# Mutations in a minibinder against UPF0738 protein GFC30_1164

The target is UPF0738 protein GFC30_1164, from Bacillaceae: MRKTIRITRTEKRGNELWLVSDIPSFSTEGAVPKCYMLVNSDEQAFVYIIEKGDEFVYVSIPQPCWKEIKEVLTEPLTVWLRAGTNELELIGFSEELAYLIDNIAGNANYGEEMEKAVKETFLT

The starting design is a 78-residue minibinder: SLRRLRRDMPAFLKKYGDEVPSGLSYRDVLQMLLIMASGEFFPHPSKDATDEEIVEALREATGQEDITEETIELLLAQ

This is the structural model for those sequences.
């Protein structure tokens, strides 16, 4: 059974961008970042992978958060997850986001709606 | 015939199918299955890599020669 943490808001703290889930359904204590992101086209979300024990945990960053995360492409921000009381740096986040945005633009594999949303938010 | 095909789905896809997020692109599903089978993270495949090249890598990593695009598409449909 897959485990997902859905980000509901962001907070900027100096040079840190925090992705927040206030009430996660499970603990992320001891999780490690995998420096890898995916695209969920059906939900219009970027998904960062972390690992706890032998399980992957999927950090979902839905479209309402995209304007705030856009800054990681132009500023030297570190990106952090706060899931309840657990805090974890999402290493490689900006590099993975930049790659996915570039790959989605002009790529029918991600679907028209996802391509349009990415272009409107990140490429204008 | 769909029931029979689902029951003949490769053991690998049955084992890992529930752990792959729904809503991923076909290529992202293939990539996650490859990561899970190998136990290692790989760079995203080249834009020039074909879907069949990724499927073949998955066959090699798992030893499951009966993995096809059809069996993966049935996984995505659940």

The site centres on target strands carrying Leu38, Val39, Asn40, Ile49, Glu51, Phe56 and Tyr58. Around them lie loop residues such as Lys34, Tyr36, Ser41 and Asp42, and helical ones such as Glu96, Tyr99, Asn103 and Tyr110. The binder meets this surface mainly with helix 2 and its flanking loops.

Every structure and effect on binding described here comes from computation, not experiment. Each design is compared with the working design, the best one so far.

## Gly23Gln

Binder loop residue Gly23 forms a backbone-to-backbone hydrogen bond with target Ser41. Does Gly23Gln impair binding?

Prediction: Yes, severely. The model cannot place the binder reliably, perhaps because this close backbone approach leaves little room for a side chain. Gly23 stays.

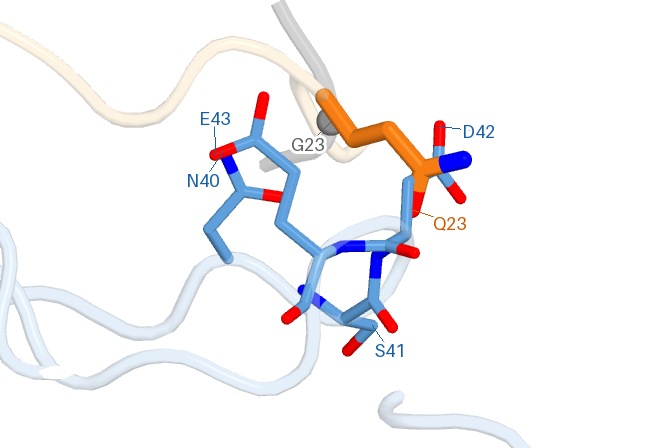
Gly23Gln laid onto the earlier pose, with the old side chain in gray, the new in orange and target Asn40, Ser41, Asp42 and Glu43 in blue. Each close-up shows one of several predicted models, with close polar atoms joined by dashes; the description keeps to bonds found in a majority of the models.

## Lys47Thr

Lys47, in a binder loop, rests against target Asn103. Lys47Thr: keep or toss?

Prediction: Toss; binding worsens greatly. No dependable complex emerges. Short, branched threonine may be unable to reach the target helix as lysine does.

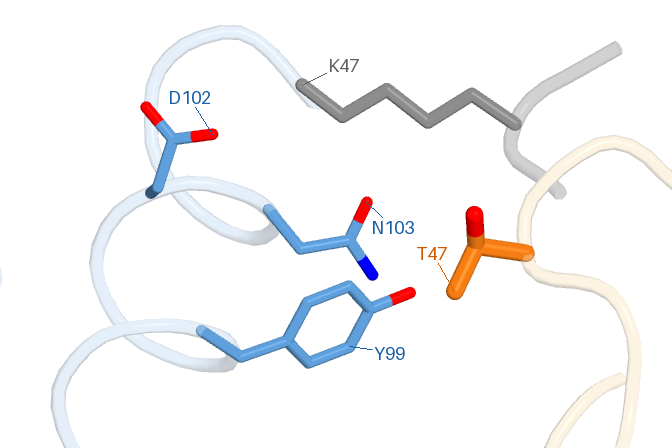
Lys47Thr laid onto the earlier pose, beside target Tyr99, Asp102 and Asn103.

## Phe42Pro

Binder loop residue Phe42 only grazes target Tyr36. How does Phe42Pro stack up against the working design on binding?

Prediction: Ahead of it. The Pro42 backbone hydrogen-bonds to target Tyr36, and binder Gly23 gains a backbone bond with target Asp42. Proline restricts backbone motion and may hold the loop in a suitable shape, while the lost aromatic ring offers little contact. Phe42Pro joins the working design.

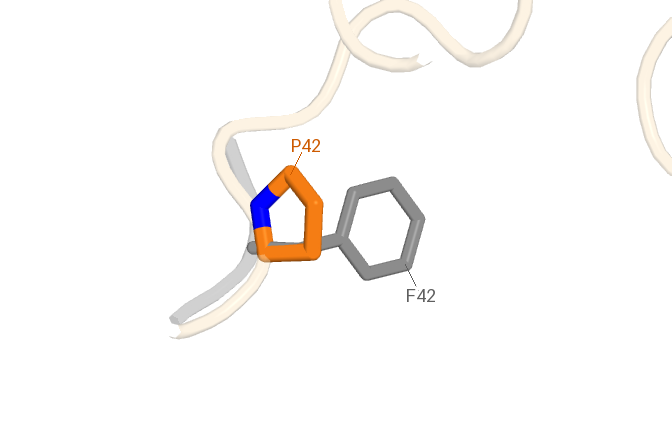
Phe42Pro, with no target residue close enough to be drawn.

## Ile35Arg

Ile35, on binder helix 2, sits against target Tyr36 and Phe56. What's the verdict on Ile35Arg?

Prediction: Unfavourable, with far weaker binding. The binder's placement becomes uncertain. A long, charged side chain is probably a poor substitute for a compact hydrophobic one against these aromatic rings.

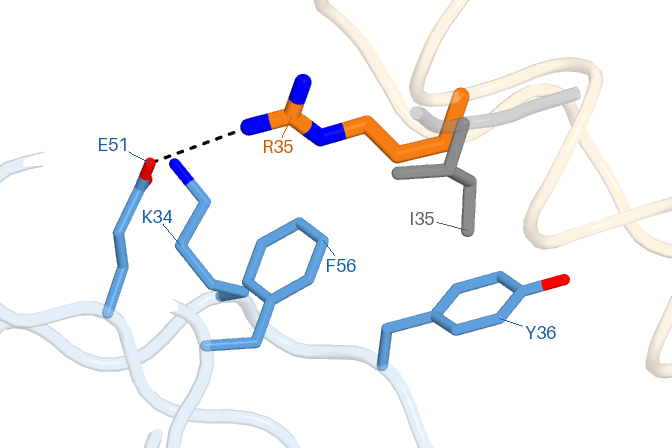
Ile35Arg with target Lys34, Tyr36, Glu51 and Phe56.

## Ser22Gly

Binder loop residue Ser22 hydrogen-bonds through its backbone to target Asn40. Does Ser22Gly impair binding?

Prediction: Yes, greatly, and no convincing bound arrangement appears. Glycine could make the same backbone bond, so the contact alone does not explain this. A second glycine beside Gly23 may leave the binder loop too flexible.

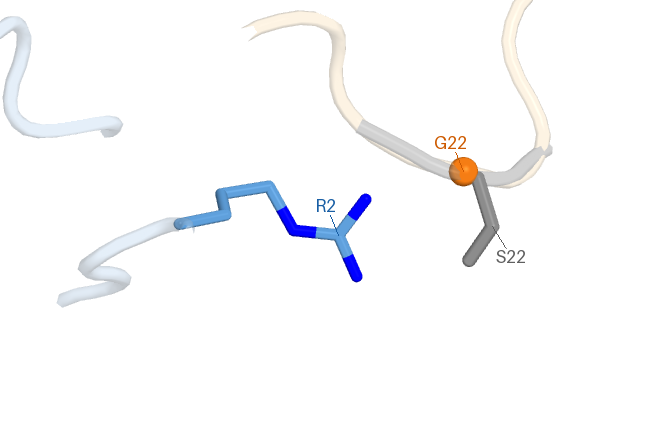
Ser22Gly near target Arg2.

## Phe41Gly

From a binder loop, Phe41 nestles against target Lys34, Tyr36, Ile49 and Phe56. Phe41Gly: keep or toss?

Prediction: Toss; binding is much worse. The complex can no longer be modelled with confidence. Removing the ring presumably gives up a broad hydrophobic contact and loosens the loop as well.

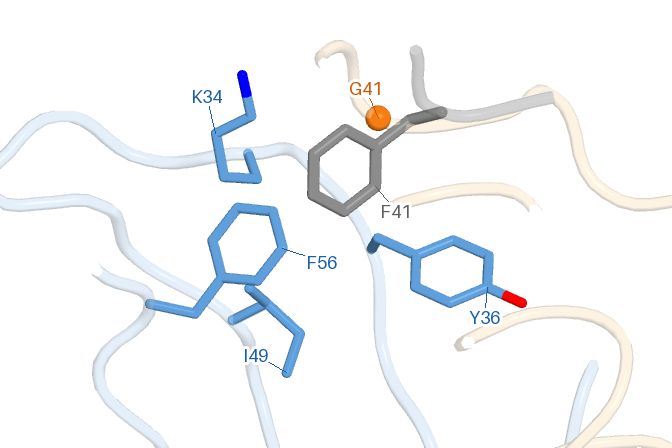
Phe41Gly among target Lys34, Tyr36, Ile49 and Phe56.

## Gly23Gln with Pro42 in place

In the working design, binder Gly23 now bonds with the backbones of target Ser41 and Asp42. How does Gly23Gln compare on binding in this setting?

Prediction: Far behind the working design. Again the binder has no reliable position, suggesting that the benefit of Pro42 cannot offset a disturbance in this separate loop.

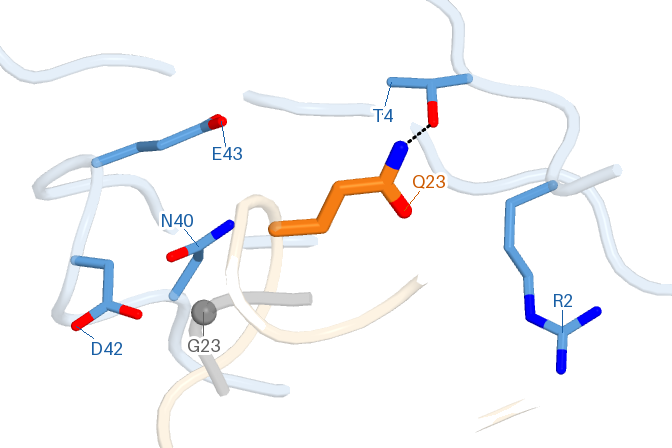
Gly23Gln with target Arg2, Thr4, Asn40, Asp42 and Glu43.

## Gly23His

The same binder glycine, paired with target Ser41 and Asp42, becomes histidine. What's the verdict on Gly23His?

Prediction: Unfavourable, with much weaker binding. No trustworthy docking results. The flat ring seems no easier to accommodate than glutamine's flexible chain.

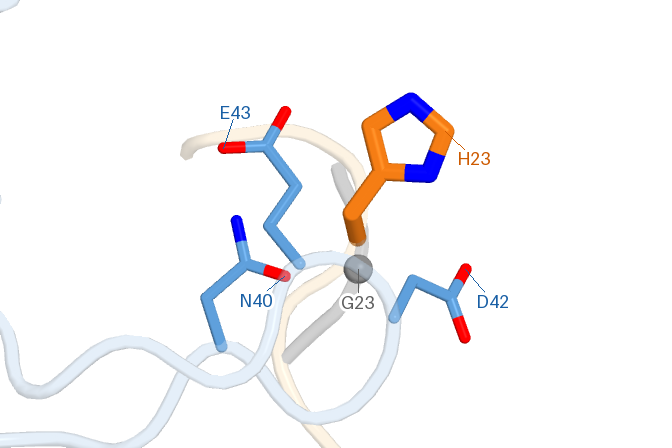
Gly23His beside target Asn40, Asp42 and Glu43.

## Asp28Ile

Asp28, on binder helix 2, lies against target Leu38 and hydrogen-bonds to the backbone of target Val39. Does Asp28Ile impair binding?

Prediction: Yes, sharply. The bound arrangement is left in doubt. Isoleucine might suit the neighbouring leucine, but its side chain cannot accept a hydrogen bond, which probably leaves the target backbone without a polar partner.

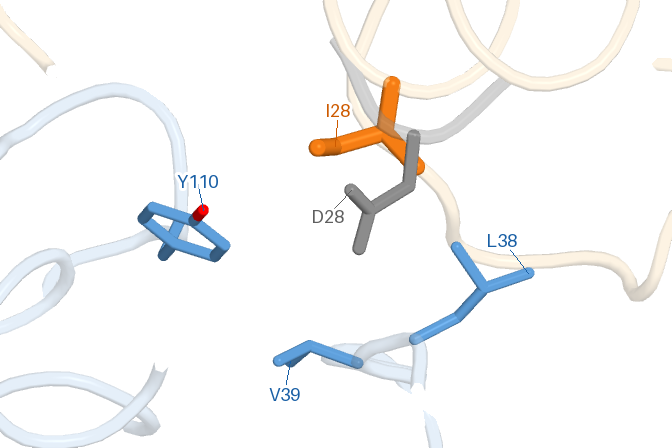
Asp28Ile with target Leu38, Val39 and Tyr110.

## Gln31Met

Gln31, on binder helix 2, leans on target Tyr36 and hydrogen-bonds to it. Gln31Met: keep or toss?

Prediction: Keep; binding improves. Met31 only brushes Tyr36. Elsewhere, binder Ser25 gains a backbone-to-backbone bond with target Val39, while binder His44 loses its bond to the backbone of target Met37. The local contacts do not explain the gain, though the binder may settle differently without the glutamine. Met31 is carried forward with Pro42.

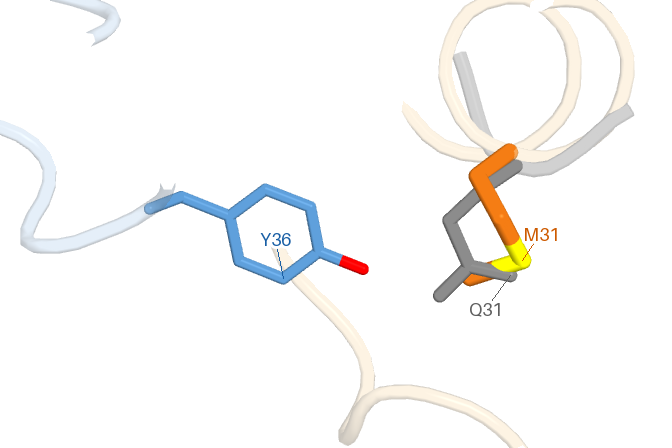
Gln31Met beside target Tyr36.

## Glu19His

Glu19, on binder helix 1, hydrogen-bonds to the backbone of target Met1 and, through its own backbone, to target Tyr58. How does Glu19His stack up against the working design on binding?

Prediction: Behind it. His19 makes only glancing contact with target Met1, Arg2 and Tyr58, and binder Met32 loses its packing against target Leu38. Glutamate's negative charge may better suit the positively charged start of the target chain, and Glu19 stays.

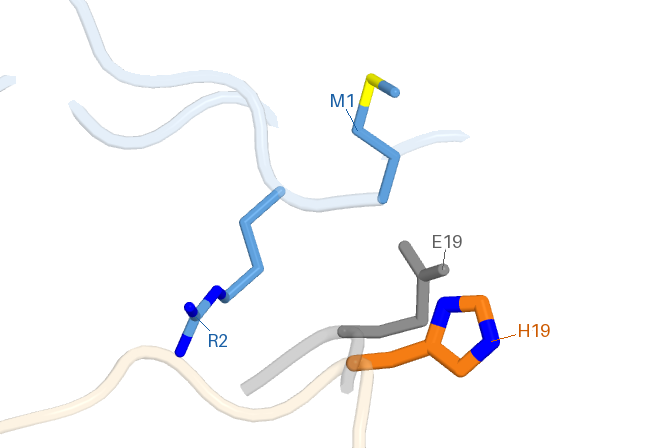
Glu19His near target Met1 and Arg2.

## Gly23Leu

Binder Gly23 links its loop to the backbones of target Ser41 and Asp42. What's the verdict on Gly23Leu?

Prediction: Unfavourable, with far weaker binding. Leu23 merely skims target Asn40, Ser41, Asp42 and Glu43. The glycine's backbone bonds are gone, as is the bond from binder Ser22 to target Asn40, suggesting that a side chain here displaces the loop.

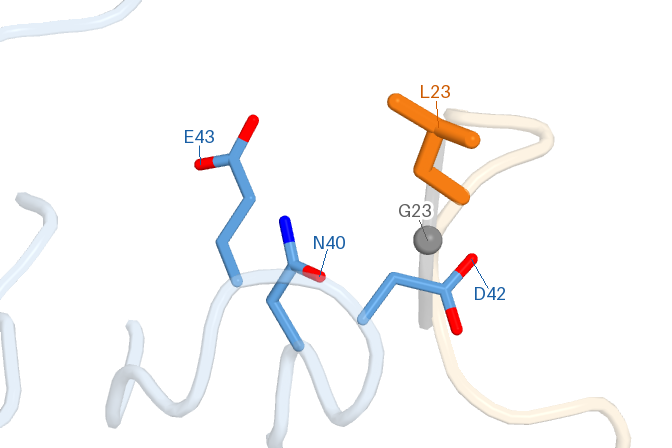
Gly23Leu with target Asn40, Asp42 and Glu43.

## Asp28Pro

From helix 2, binder Asp28 contacts target Leu38 and bonds to the target's Val39 backbone. Does Asp28Pro impair binding?

Prediction: Yes, heavily. Pro28 hardly reaches target Leu38, Val39 and Tyr110. Binder Ser25 trades its backbone bond with Val39 for bonds to target Ser41 and the backbone of target Asn109. Like isoleucine, proline lacks a side-chain hydrogen-bond acceptor, the likely common problem.

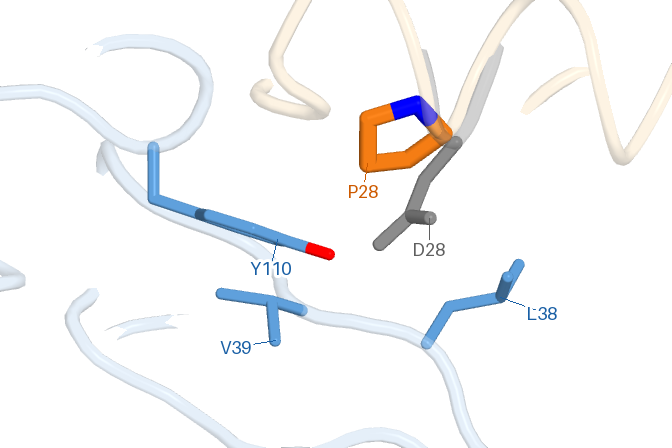
Asp28Pro beside target Leu38, Val39 and Tyr110.

## Ile35Met

Binder Ile35 presses against target Tyr36 and Phe56 from helix 2. Ile35Met: keep or toss?

Prediction: Toss; binding worsens greatly. Met35 retains only the Phe56 contact. Binder Met31 now meets target Tyr36, and binder Lys47 forms a salt bridge with target Asp102. However, binder Gly23 and Ser25 lose backbone bonds with target Asp42 and Val39, and binder Leu24 slips off target Asn40. Taken with the arginine result, this suggests that isoleucine's compact, branched shape matters beyond its hydrophobicity.

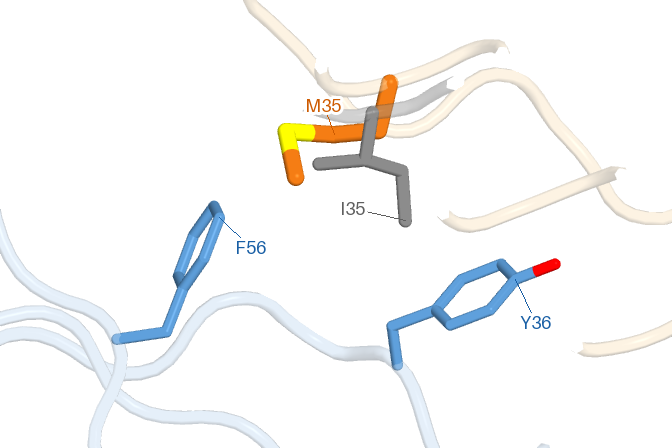
Ile35Met with target Tyr36 and Phe56.

## Pro42Asn

The backbone of binder loop residue Pro42 hydrogen-bonds to target Tyr36. How does Pro42Asn compare with the working design on binding?

Prediction: Far behind it, with no well-defined complex. Asparagine, like the original phenylalanine, lacks proline's backbone constraint, which supports the idea that this position shapes the loop.

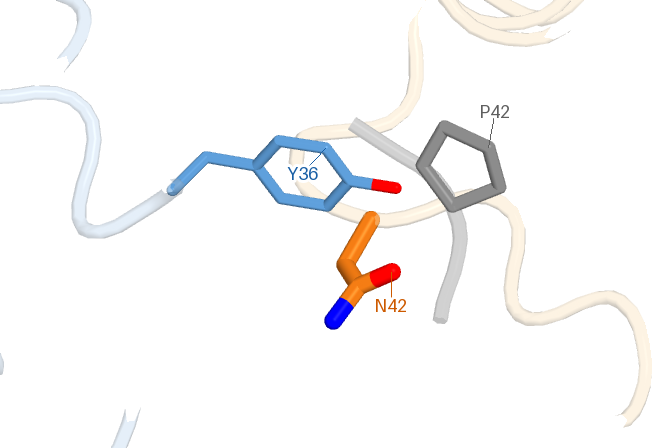
Pro42Asn laid onto the earlier pose, near target Tyr36.

## Gly23Glu

Binder Gly23, bonded to the backbones of target Ser41 and Asp42, takes an acidic side chain. What's the verdict on Gly23Glu?

Prediction: Unfavourable, with much weaker binding and no secure placement. Repulsion from Asp42 could contribute, but uncharged replacements also fare badly. Crowding, or a backbone turn that favours glycine, better fits them all.

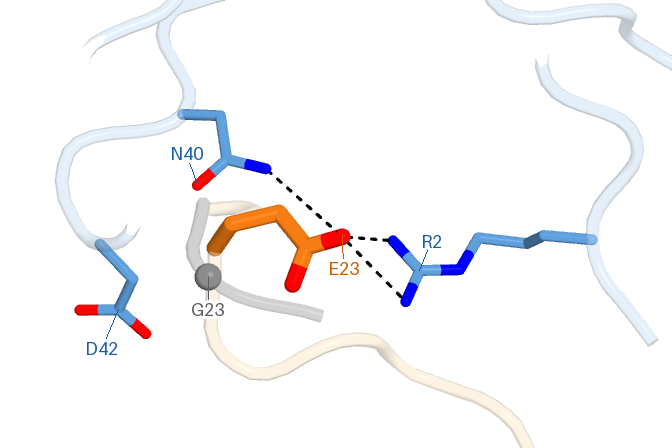
Gly23Glu with target Arg2, Asn40 and Asp42.

## Leu24Pro

Binder loop residue Leu24 tucks against target Leu38 and Asn40. Does Leu24Pro impair binding?

Prediction: Yes, severely. The model finds no dependable fit. Proline offers less hydrophobic reach and may bend a stretch whose neighbouring residues bond to the target through their backbones.

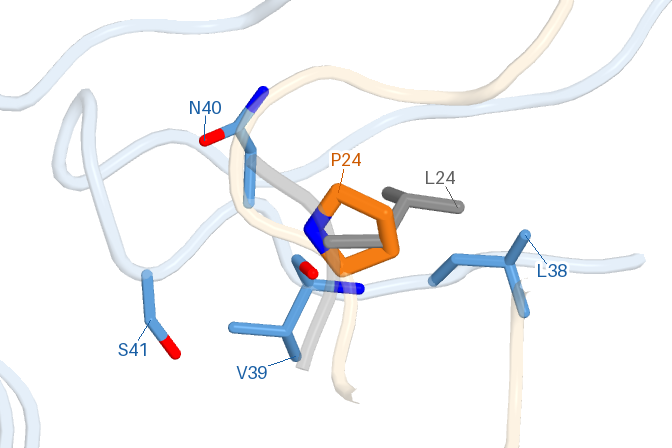
Leu24Pro laid onto the earlier pose, with target Leu38, Val39, Asn40 and Ser41.

## Phe41Tyr

The ring of binder loop residue Phe41 contacts target Lys34, Tyr36, Ile49 and Phe56. Phe41Tyr: keep or toss?

Prediction: Keep; binding improves. Tyr41 still lies against target Lys34, Tyr36 and Ile49, and exchanges the Phe56 contact for packing and a hydrogen bond with target Glu51. Tyrosine preserves the ring that glycine lacks, and its hydroxyl probably suits the acidic edge of this hydrophobic patch. The mutation joins the working design.

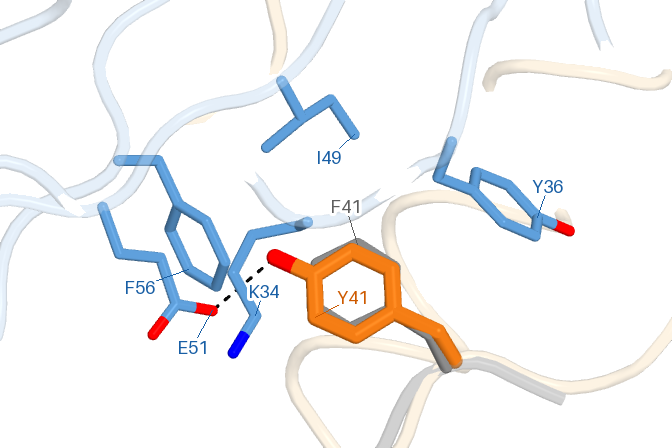
Phe41Tyr among target Lys34, Tyr36, Ile49, Glu51 and Phe56.

## Gln31Met + Phe41Tyr + Phe42Pro

The best design overall carries Gln31Met + Phe41Tyr + Phe42Pro. It ranks far above the start in predicted binding, and its interface is modelled with confidence.

Its sequence is: SLRRLRRDMPAFLKKYGDEVPSGLSYRDVLMMLLIMASGEYPPHPSKDATDEEIVEALREATGQEDITEETIELLLAQ

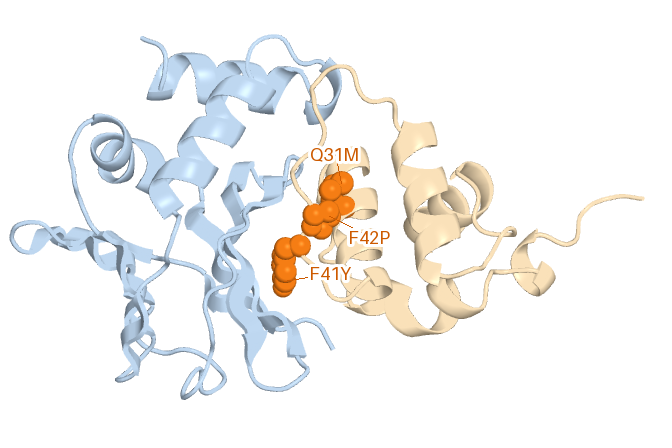
The whole final complex, with the target pale blue, the binder pale orange and the side chains from Gln31Met + Phe41Tyr + Phe42Pro as orange spheres.

## What does this target want from a binder?

The predictions favour a binder loop at positions 22 to 25 whose backbone hydrogen-bonds along target Val39 to Asp42. That means glycine at 23, with serine at 22 and leucine at 24. Nearby, they favour side chains that accept hydrogen bonds from the target backbone: binder Asp28 for target Val39, and binder Glu19 for target Met1.

Over the target's hydrophobic patch, they favour branched isoleucine at binder position 35 and an aromatic ring at 41, preferably tyrosine to reach target Glu51. Binder Met32 and Met36 cover target Phe56, and binder His44 bonds to target Glu96, though no mutation tests these. Proline is preferred at binder position 42, long lysine at 47, and methionine over glutamine at 31 despite little direct contact.

The binder changes to avoid, by these predictions, are added bulk at 23, glycine at 22 or 41, proline at 24, nonpolar residues at 28, histidine at 19, longer side chains at 35, asparagine at 42 and threonine at 47.